Side-chain swaps in a minibinder against a PaaI family thioesterase

The target was a PaaI family thioesterase from Pseudonocardia.

Target sequence: MSARNDDVTGHTREAASTHEVGANSADSDPDAAPPPVGFRPVARRSGFLDLIGPLHVDETDPRAPVYGLRVGEQHTNSRGGVHGGVLSTLTDVALGYGTLAAHGATLALVTASLTIDFTGTANVGDWLEARTTLKRIGSRLAFASCEITSNGRTVASSSGVFSVPPAGQPEH

Starting binder sequence: SDDDDDAEEMRRLREEAERLIRELAEIEVEDPDDDVLRFQAIFWARRLLRRATSLKELEWALEMLEDLREFLRS

A model of the two together, with the target as the first chain:
């Protein structure tokens, strides 16, 4: 029984190689289903959006973009469903960018008030889609609503009031 | 004096804003989301009214309330 020289180098390749890559990380899951056709990674990035992401957008209709997120393990609460904070982030992004896209302006909108109703759950592997309806954009306030679906079923809805910056030179 | 005129005008603008808020509360709203948006906008405008120290800030709050009126009537 003297052939144990493999234990030093051989905590061995067969065990390590079969599951070393299969560990799911909070940042990515290579086995996750791809986004639906039409969705691309969002071009606007930030440290927070990268942490929540990867976020996607379907700009097939550029005045009505749809924001998407595949639920991964990093998005779950202690009960295994999607965390309300993730839904809150998704709706805030969709309300802000969707309002600007529907208006066709390059204004910087600032969230003044956001109300979210959580009406369902989503699980790992689900595809979330957030769609914004611009209600109105005035000189001082913009009003919009957003619906988040998980695989077509509504799981959250929101209403947002945004401050429109004082009149000034256009960005650029 | 100009200071007395500004204070009187600020009082008038606050009274006008409160009248507009009462009008806004009575507009019939069919969409529940619009009702939530009304509450949010009035709440935010009232904070500005309470903290305003200038005619310009009060005029801004009135413009917000007018935007809400146009929204609710559209």
């Amino acid at each position: 029984m003297s052939a144990r020289n493999d234990d030093v180098t051989g905590h061995t390749r067969e065990a390590a190689s079969t599951h070393e890559v299969g560990a799911n990380s909070a940042d990515s899951d290579p086995d996750a289903a791809p986004p639906p056709v039409g969705f691309r990674p969002v071009a606007r990035r930030s440290g927070f959006l990268d942490l929540i992401g990867p976020l996607h957008v379907d700009e097939t209709d550029p005045r009505a973009p749809v924001y998407g997120l595949r639920v991964g393990e990093q998005h779950t609460n202690s009960r295994g469903g999607v965390h309300g904070g993730v839904l809150s982030t998704l709706t805030d992004v969709a309300l802000g960018y969707g309002t600007l896209a529907a208006h066709g302006a390059t204004l910087a909108l600032v969230t003044a008030s956001l109300t979210i109703d959580f009406t369902g759950t989503a699980n790992v592997g689900d595809w979330l889609e957030a769609r914004t309806t611009l209600k109105r954009i005035g000189s001082r306030l913009a009003f919009a609503s957003c619906e988040i679906t998980s695989n077509g079923r509504t799981v959250a809805s929101s209403s947002g009031v945004f401050s429109v910056p004082p009149a000034g030179q256009p960005e650029h | 004096s100009d200071d007395d005129d500004d204070a009187e005008e600020m009082r008038r603008l606050r009274e006008e804003a409160e009248r507009l808020i009462r009008e806004l509360a009575e507009i019939e709203v069919e969409d529940p989301d619009d009702d939530v948006l009304r509450f949010q906008a009035i709440f935010w405008a009232r904070r500005l009214l309470r903290r305003a120290t200038s005619l310009k800030e009060l005029e801004w709050a009135l413009e917000m309330l007018e935007d809400l009126r146009e929204f609710l009537r559209s």

All structures and binding outcomes described here were computed, not measured.

Variant 1. The Q40E swap altered a residue in binder helix 2 that hydrogen-bonded to target strand residues S113, T115 and S159 and packed against S113 and V161. The binding prediction was no change from the starting design, which remained the parent. E40 kept the packing and bonded to the side chain and backbone of T115, perhaps offsetting the bonds lost to the two serines.

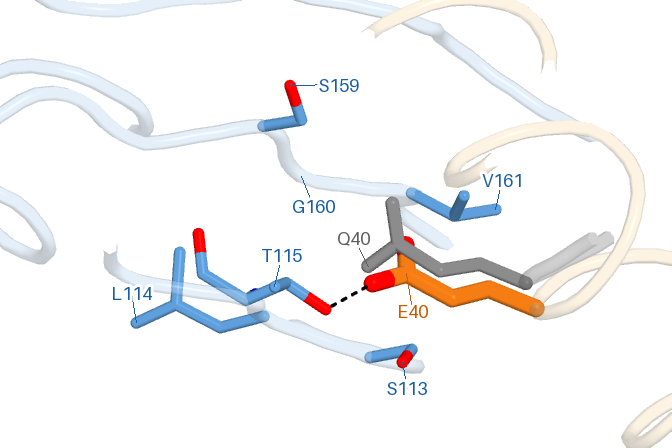
Q40E near target S113, T115, S159 and V161, with the old side chain in gray, the new one in orange and target residues in blue. Throughout, dashed lines are the polar contacts of just the one model drawn; the text follows the consensus of the predictions, so the two can differ.

Variant 2. W44F replaced a helix 2 tryptophan that lay against target A112. The variant was predicted to bind far more strongly and became the parent. F44 lay against the same alanine, so the contacts alone did not explain the gain. A smaller ring without a polar NH may have suited this nonpolar spot better.

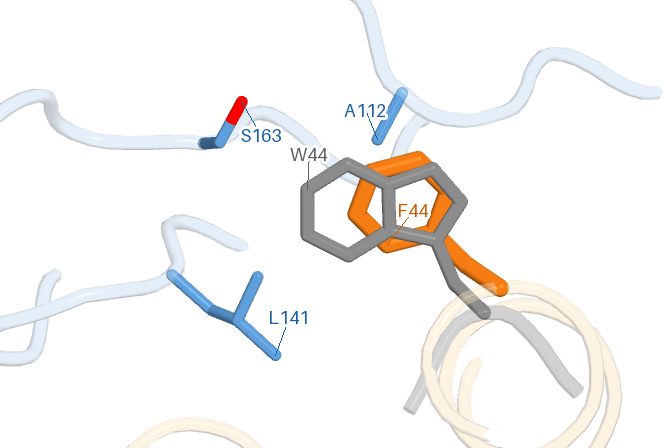
W44F with target A112, L141 and S163.

Variant 3. D67S changed a helix 3 aspartate that packed against target G138 and hydrogen-bonded to the backbone of S139, R140 and L141. In silico, the swap lowered affinity sharply, and it was discarded. S67 still bonded to all three residues, but its packing shifted from G138 to R140 and L141. A neutral hydroxyl was probably a poor substitute for a short carboxylate fitted against the backbone NH groups of this loop.

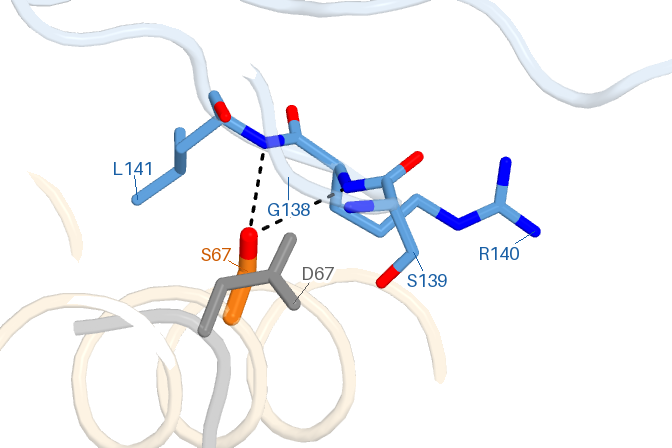
D67S with target G138, S139, R140 and L141.

Variant 4. W60Q removed a helix 3 ring that rested on target loop residues R140 and P166. The binder's modelled hold was essentially unchanged, and the parent was kept. Q60 touched only R140, suggesting that the proline contact contributed little.

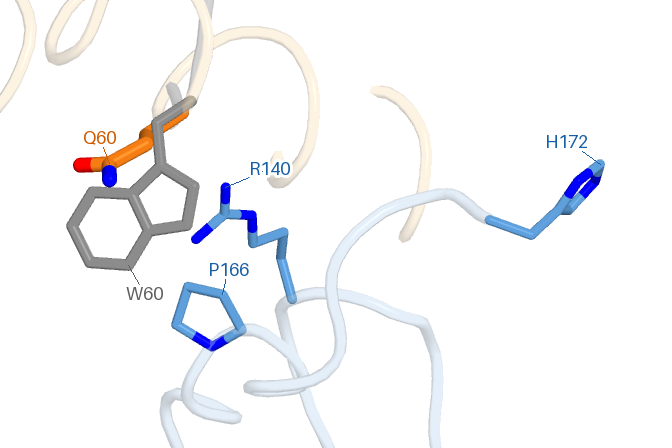
W60Q with target R140, P166 and H172.

Variant 5. D31W replaced a binder loop residue that formed a salt bridge with target K135. The computed result was neither a gain nor a loss, and the swap was not adopted. W31 found no lasting contact with the target. The bridge appeared dispensable, possibly because binder D34 also paired with that lysine.

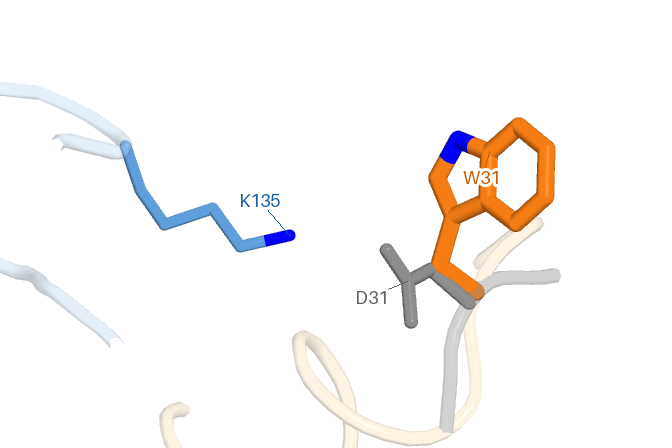
D31W with target K135.

Variant 6. E28D shortened a binder loop residue that had no persistent contact with the target. The variant was predicted to bind about as strongly as the parent, which was retained. D28 likewise stayed clear of the target and preserved the charge, and small packing shifts elsewhere had no evident net effect.

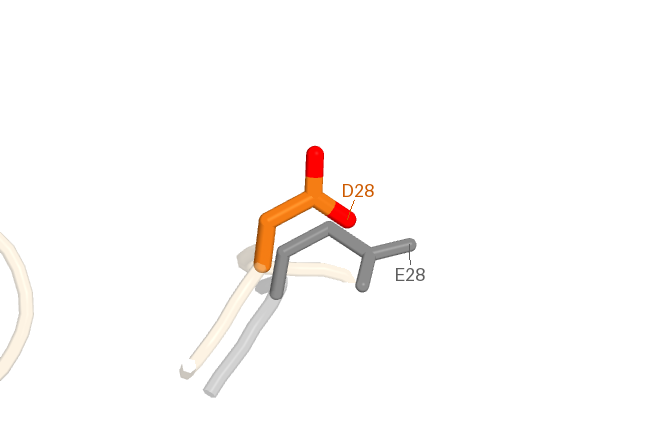
E28D, with no target residue close enough to be drawn.

Variant 7. F71T exchanged a helix 3 phenylalanine that packed against target strand residues K135, R136 and F143. Computed affinity fell steeply, and the swap was dropped. The variant could not be placed reliably on the target, so no new contacts could be assigned. A small, polar threonine presumably could not cover the surface formed by the F143 ring and the aliphatic parts of the two basic side chains.

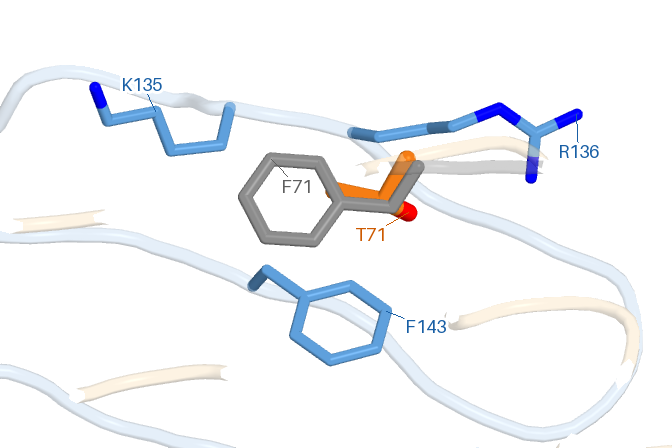
F71T with target K135, R136 and F143.

Variant 8. D33T altered a helix 2 residue that only grazed target K135, S145 and S159. The modelled hold tightened, and this variant, carrying both W44F and D33T, became the parent. T33 made equally marginal contact, but binder Q40 gained a hydrogen bond to target S159 and binder W60 reached target P165, while binder M64 lost contact with target R140. The benefit may have been indirect, through slightly altered seating or the removal of a charge at the interface rim.

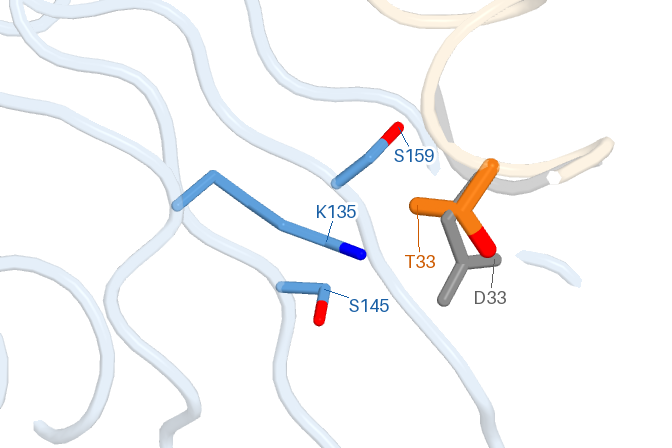
D33T with target K135, S145 and S159.

Variant 9. E70D shortened a helix 3 glutamate that just brushed target R136. The binding prediction was no change, and the parent stood. D70 was just as peripheral, so the length of this acid seemed to matter little.

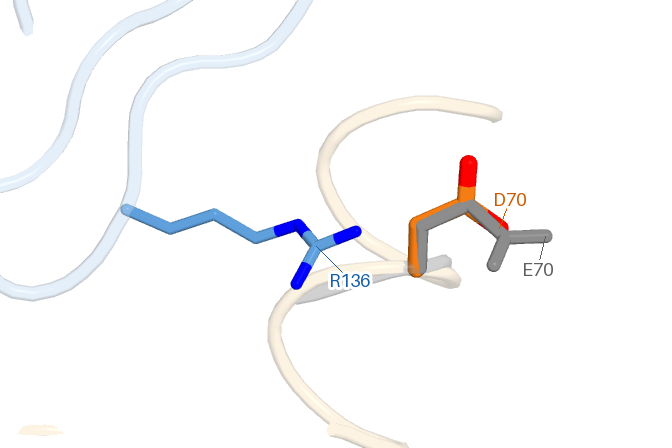
E70D with target R136.

Variant 10. A7P placed a proline in binder helix 1, where the alanine made no sustained contact with the target. Predicted binding matched that of the parent, and the swap was left out. P7 also lay off the interface, although binder W60 lost its contact with target P165. Proline often disrupts helices but was probably tolerated this close to the start of the chain.

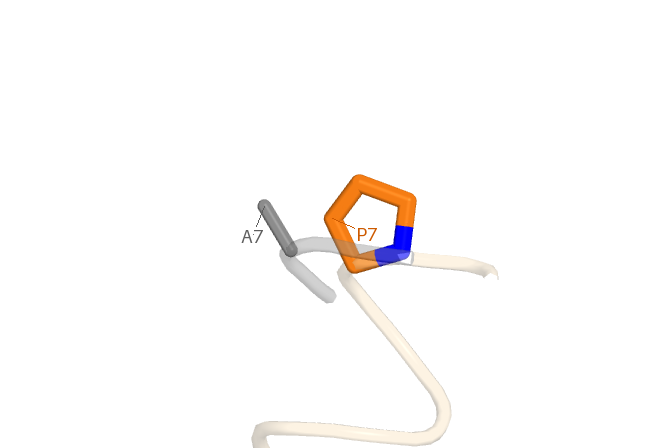
A7P, with no target residue near enough to be shown.

Variant 11. W60F reduced the helix 3 ring that now rested on target R140, P165 and P166. In silico, affinity was not appreciably altered, and the parent was kept. F60 retained only the R140 contact, again implying that the prolines added little.

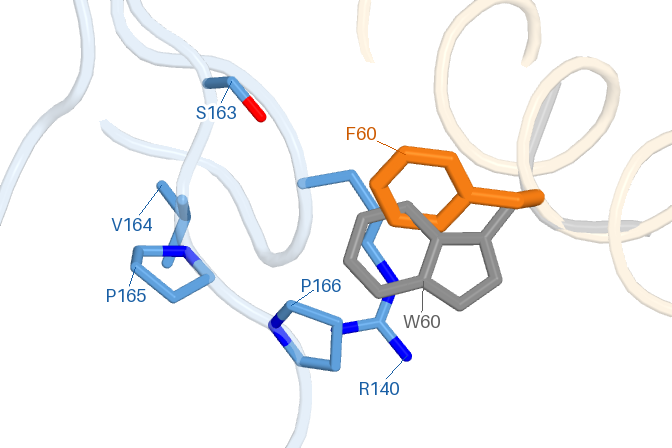
W60F with target R140, S163, V164, P165 and P166.

Variant 12. V36L enlarged a helix 2 side chain that made only glancing contact with target T115 and S159. The modelled hold stayed about the same, and the swap was not carried forward. The longer L36 did pack against T115, but a small contact with this partly polar residue was apparently worth little.

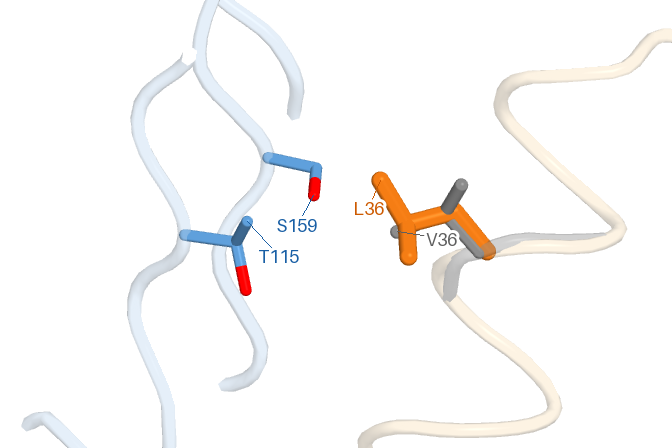
V36L with target T115 and S159.

Variant 13. D67P replaced the helix 3 aspartate, which in this parent packed against target G138 and R140 and hydrogen-bonded to the S139 side chain and the backbone from S139 to L141. The prediction was a large loss of binding, and the variant was set aside. No dependable bound arrangement emerged. A proline side chain cannot form those hydrogen bonds, and it probably also distorted the helix carrying binder L68 and F71.

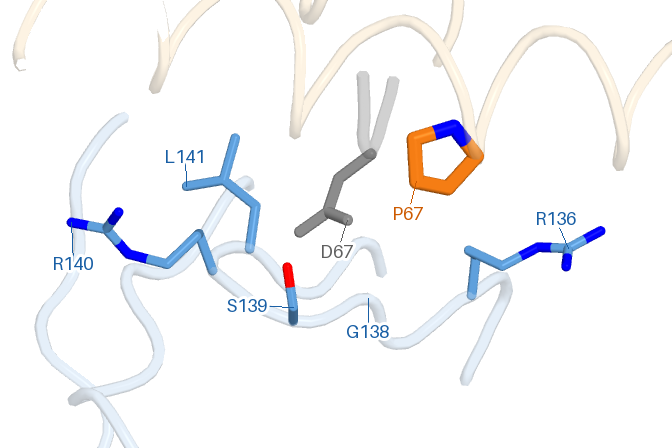
D67P with target R136, G138, S139, R140 and L141.

Variant 14. W60E put an acid in place of the helix 3 tryptophan lying against target R140, P165 and P166. The variant was expected to bind about as well as the parent, which was retained. E60 packed against R140 and formed a salt bridge with it, but no longer reached the prolines. All residues tried here touched R140 and fared alike, which suggested a permissive position where an extra ion pair brought no net benefit.

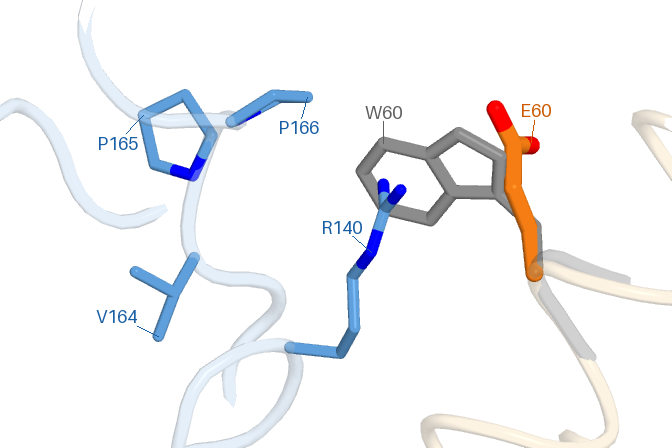
W60E with target R140, V164, P165 and P166.

Variant 15. D67E added a methylene group to the helix 3 aspartate that engaged target G138 through L141. Computed affinity dropped markedly, and the swap was discarded. E67 kept the charge and the same hydrogen-bond partners and also packed against S139, so the contacts did not account for the loss. The longer side chain may have reached the loop only under strain. Together with the serine and proline results, this pointed to a need for both the carboxylate and the short reach of aspartate.

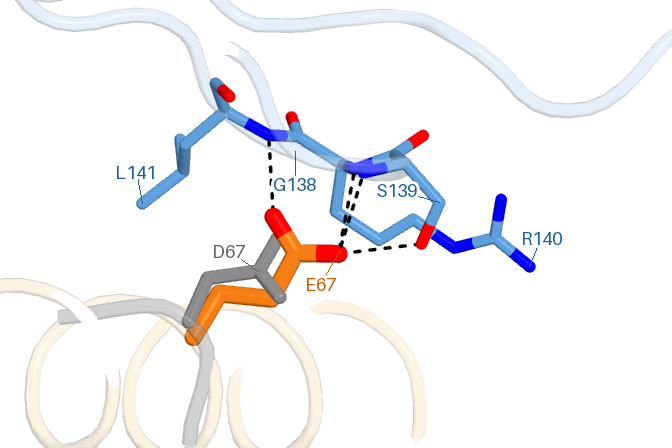
D67E with target G138, S139, R140 and L141.

Variant 16. D34L replaced a helix 2 aspartate that formed a salt bridge with target K135. The modelled hold loosened greatly, and the parent was kept. L34 made no stable contact with the target. A nonpolar side chain could not balance the lysine's charge, and this bridge appeared to matter far more than the one from binder D31.

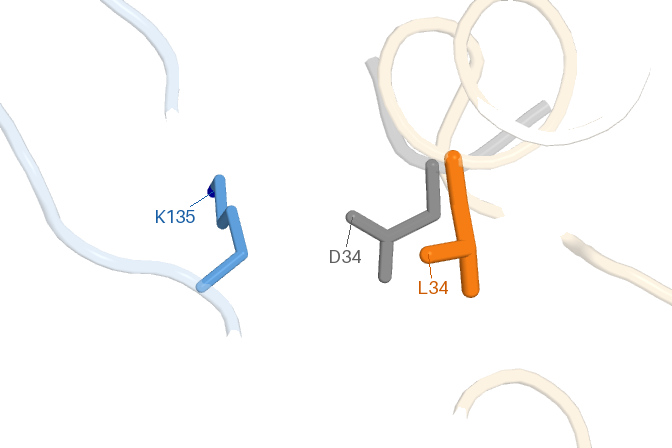
D34L with target K135.

The best design overall was variant 8, which combined W44F and D33T. It was predicted to bind far more strongly than the starting design, with a confidently modelled interface.

Final binder sequence: SDDDDDAEEMRRLREEAERLIRELAEIEVEDPTDDVLRFQAIFFARRLLRRATSLKELEWALEMLEDLREFLRS

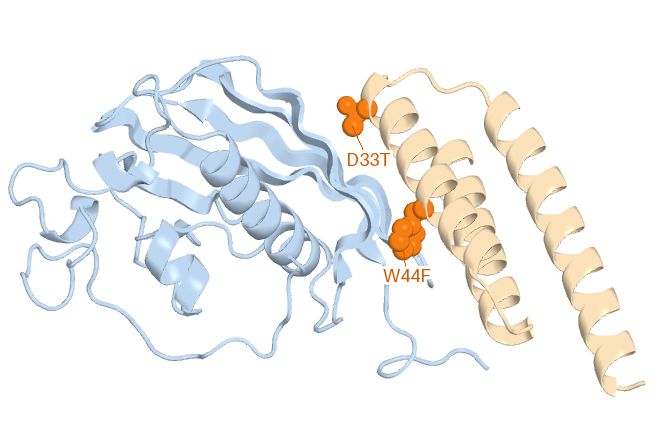
The final complex, with the target in pale blue, the binder in pale orange and the side chains that differ from the start as orange spheres.

The predictions favored a binder that laid helices 2 and 3 across the target's strands and retained three side chains. These were a short acid, D67, against the target backbone from S139 to L141; a large nonpolar ring, F71, over target K135, R136 and F143; and an acid, D34, paired with target K135. They also strongly preferred phenylalanine to tryptophan at binder position 44, against target A112, and preferred threonine to aspartate at position 33 on the rim.

Binder L37, A41, M64 and L68 supplied further nonpolar packing against a target surface including L141, F143 and V161, and binder E63 paired with target R140, but none of these was varied. Binder Q40 hydrogen-bonded to the target's strands, where glutamate served about as well. Binder positions 7, 28, 31, 36, 60 and 70 tolerated the swaps tried without a predicted gain. The changes to avoid, according to the predictions, were serine, proline or even glutamate at binder position 67, a small polar residue such as threonine at 71, and a nonpolar one such as leucine at 34.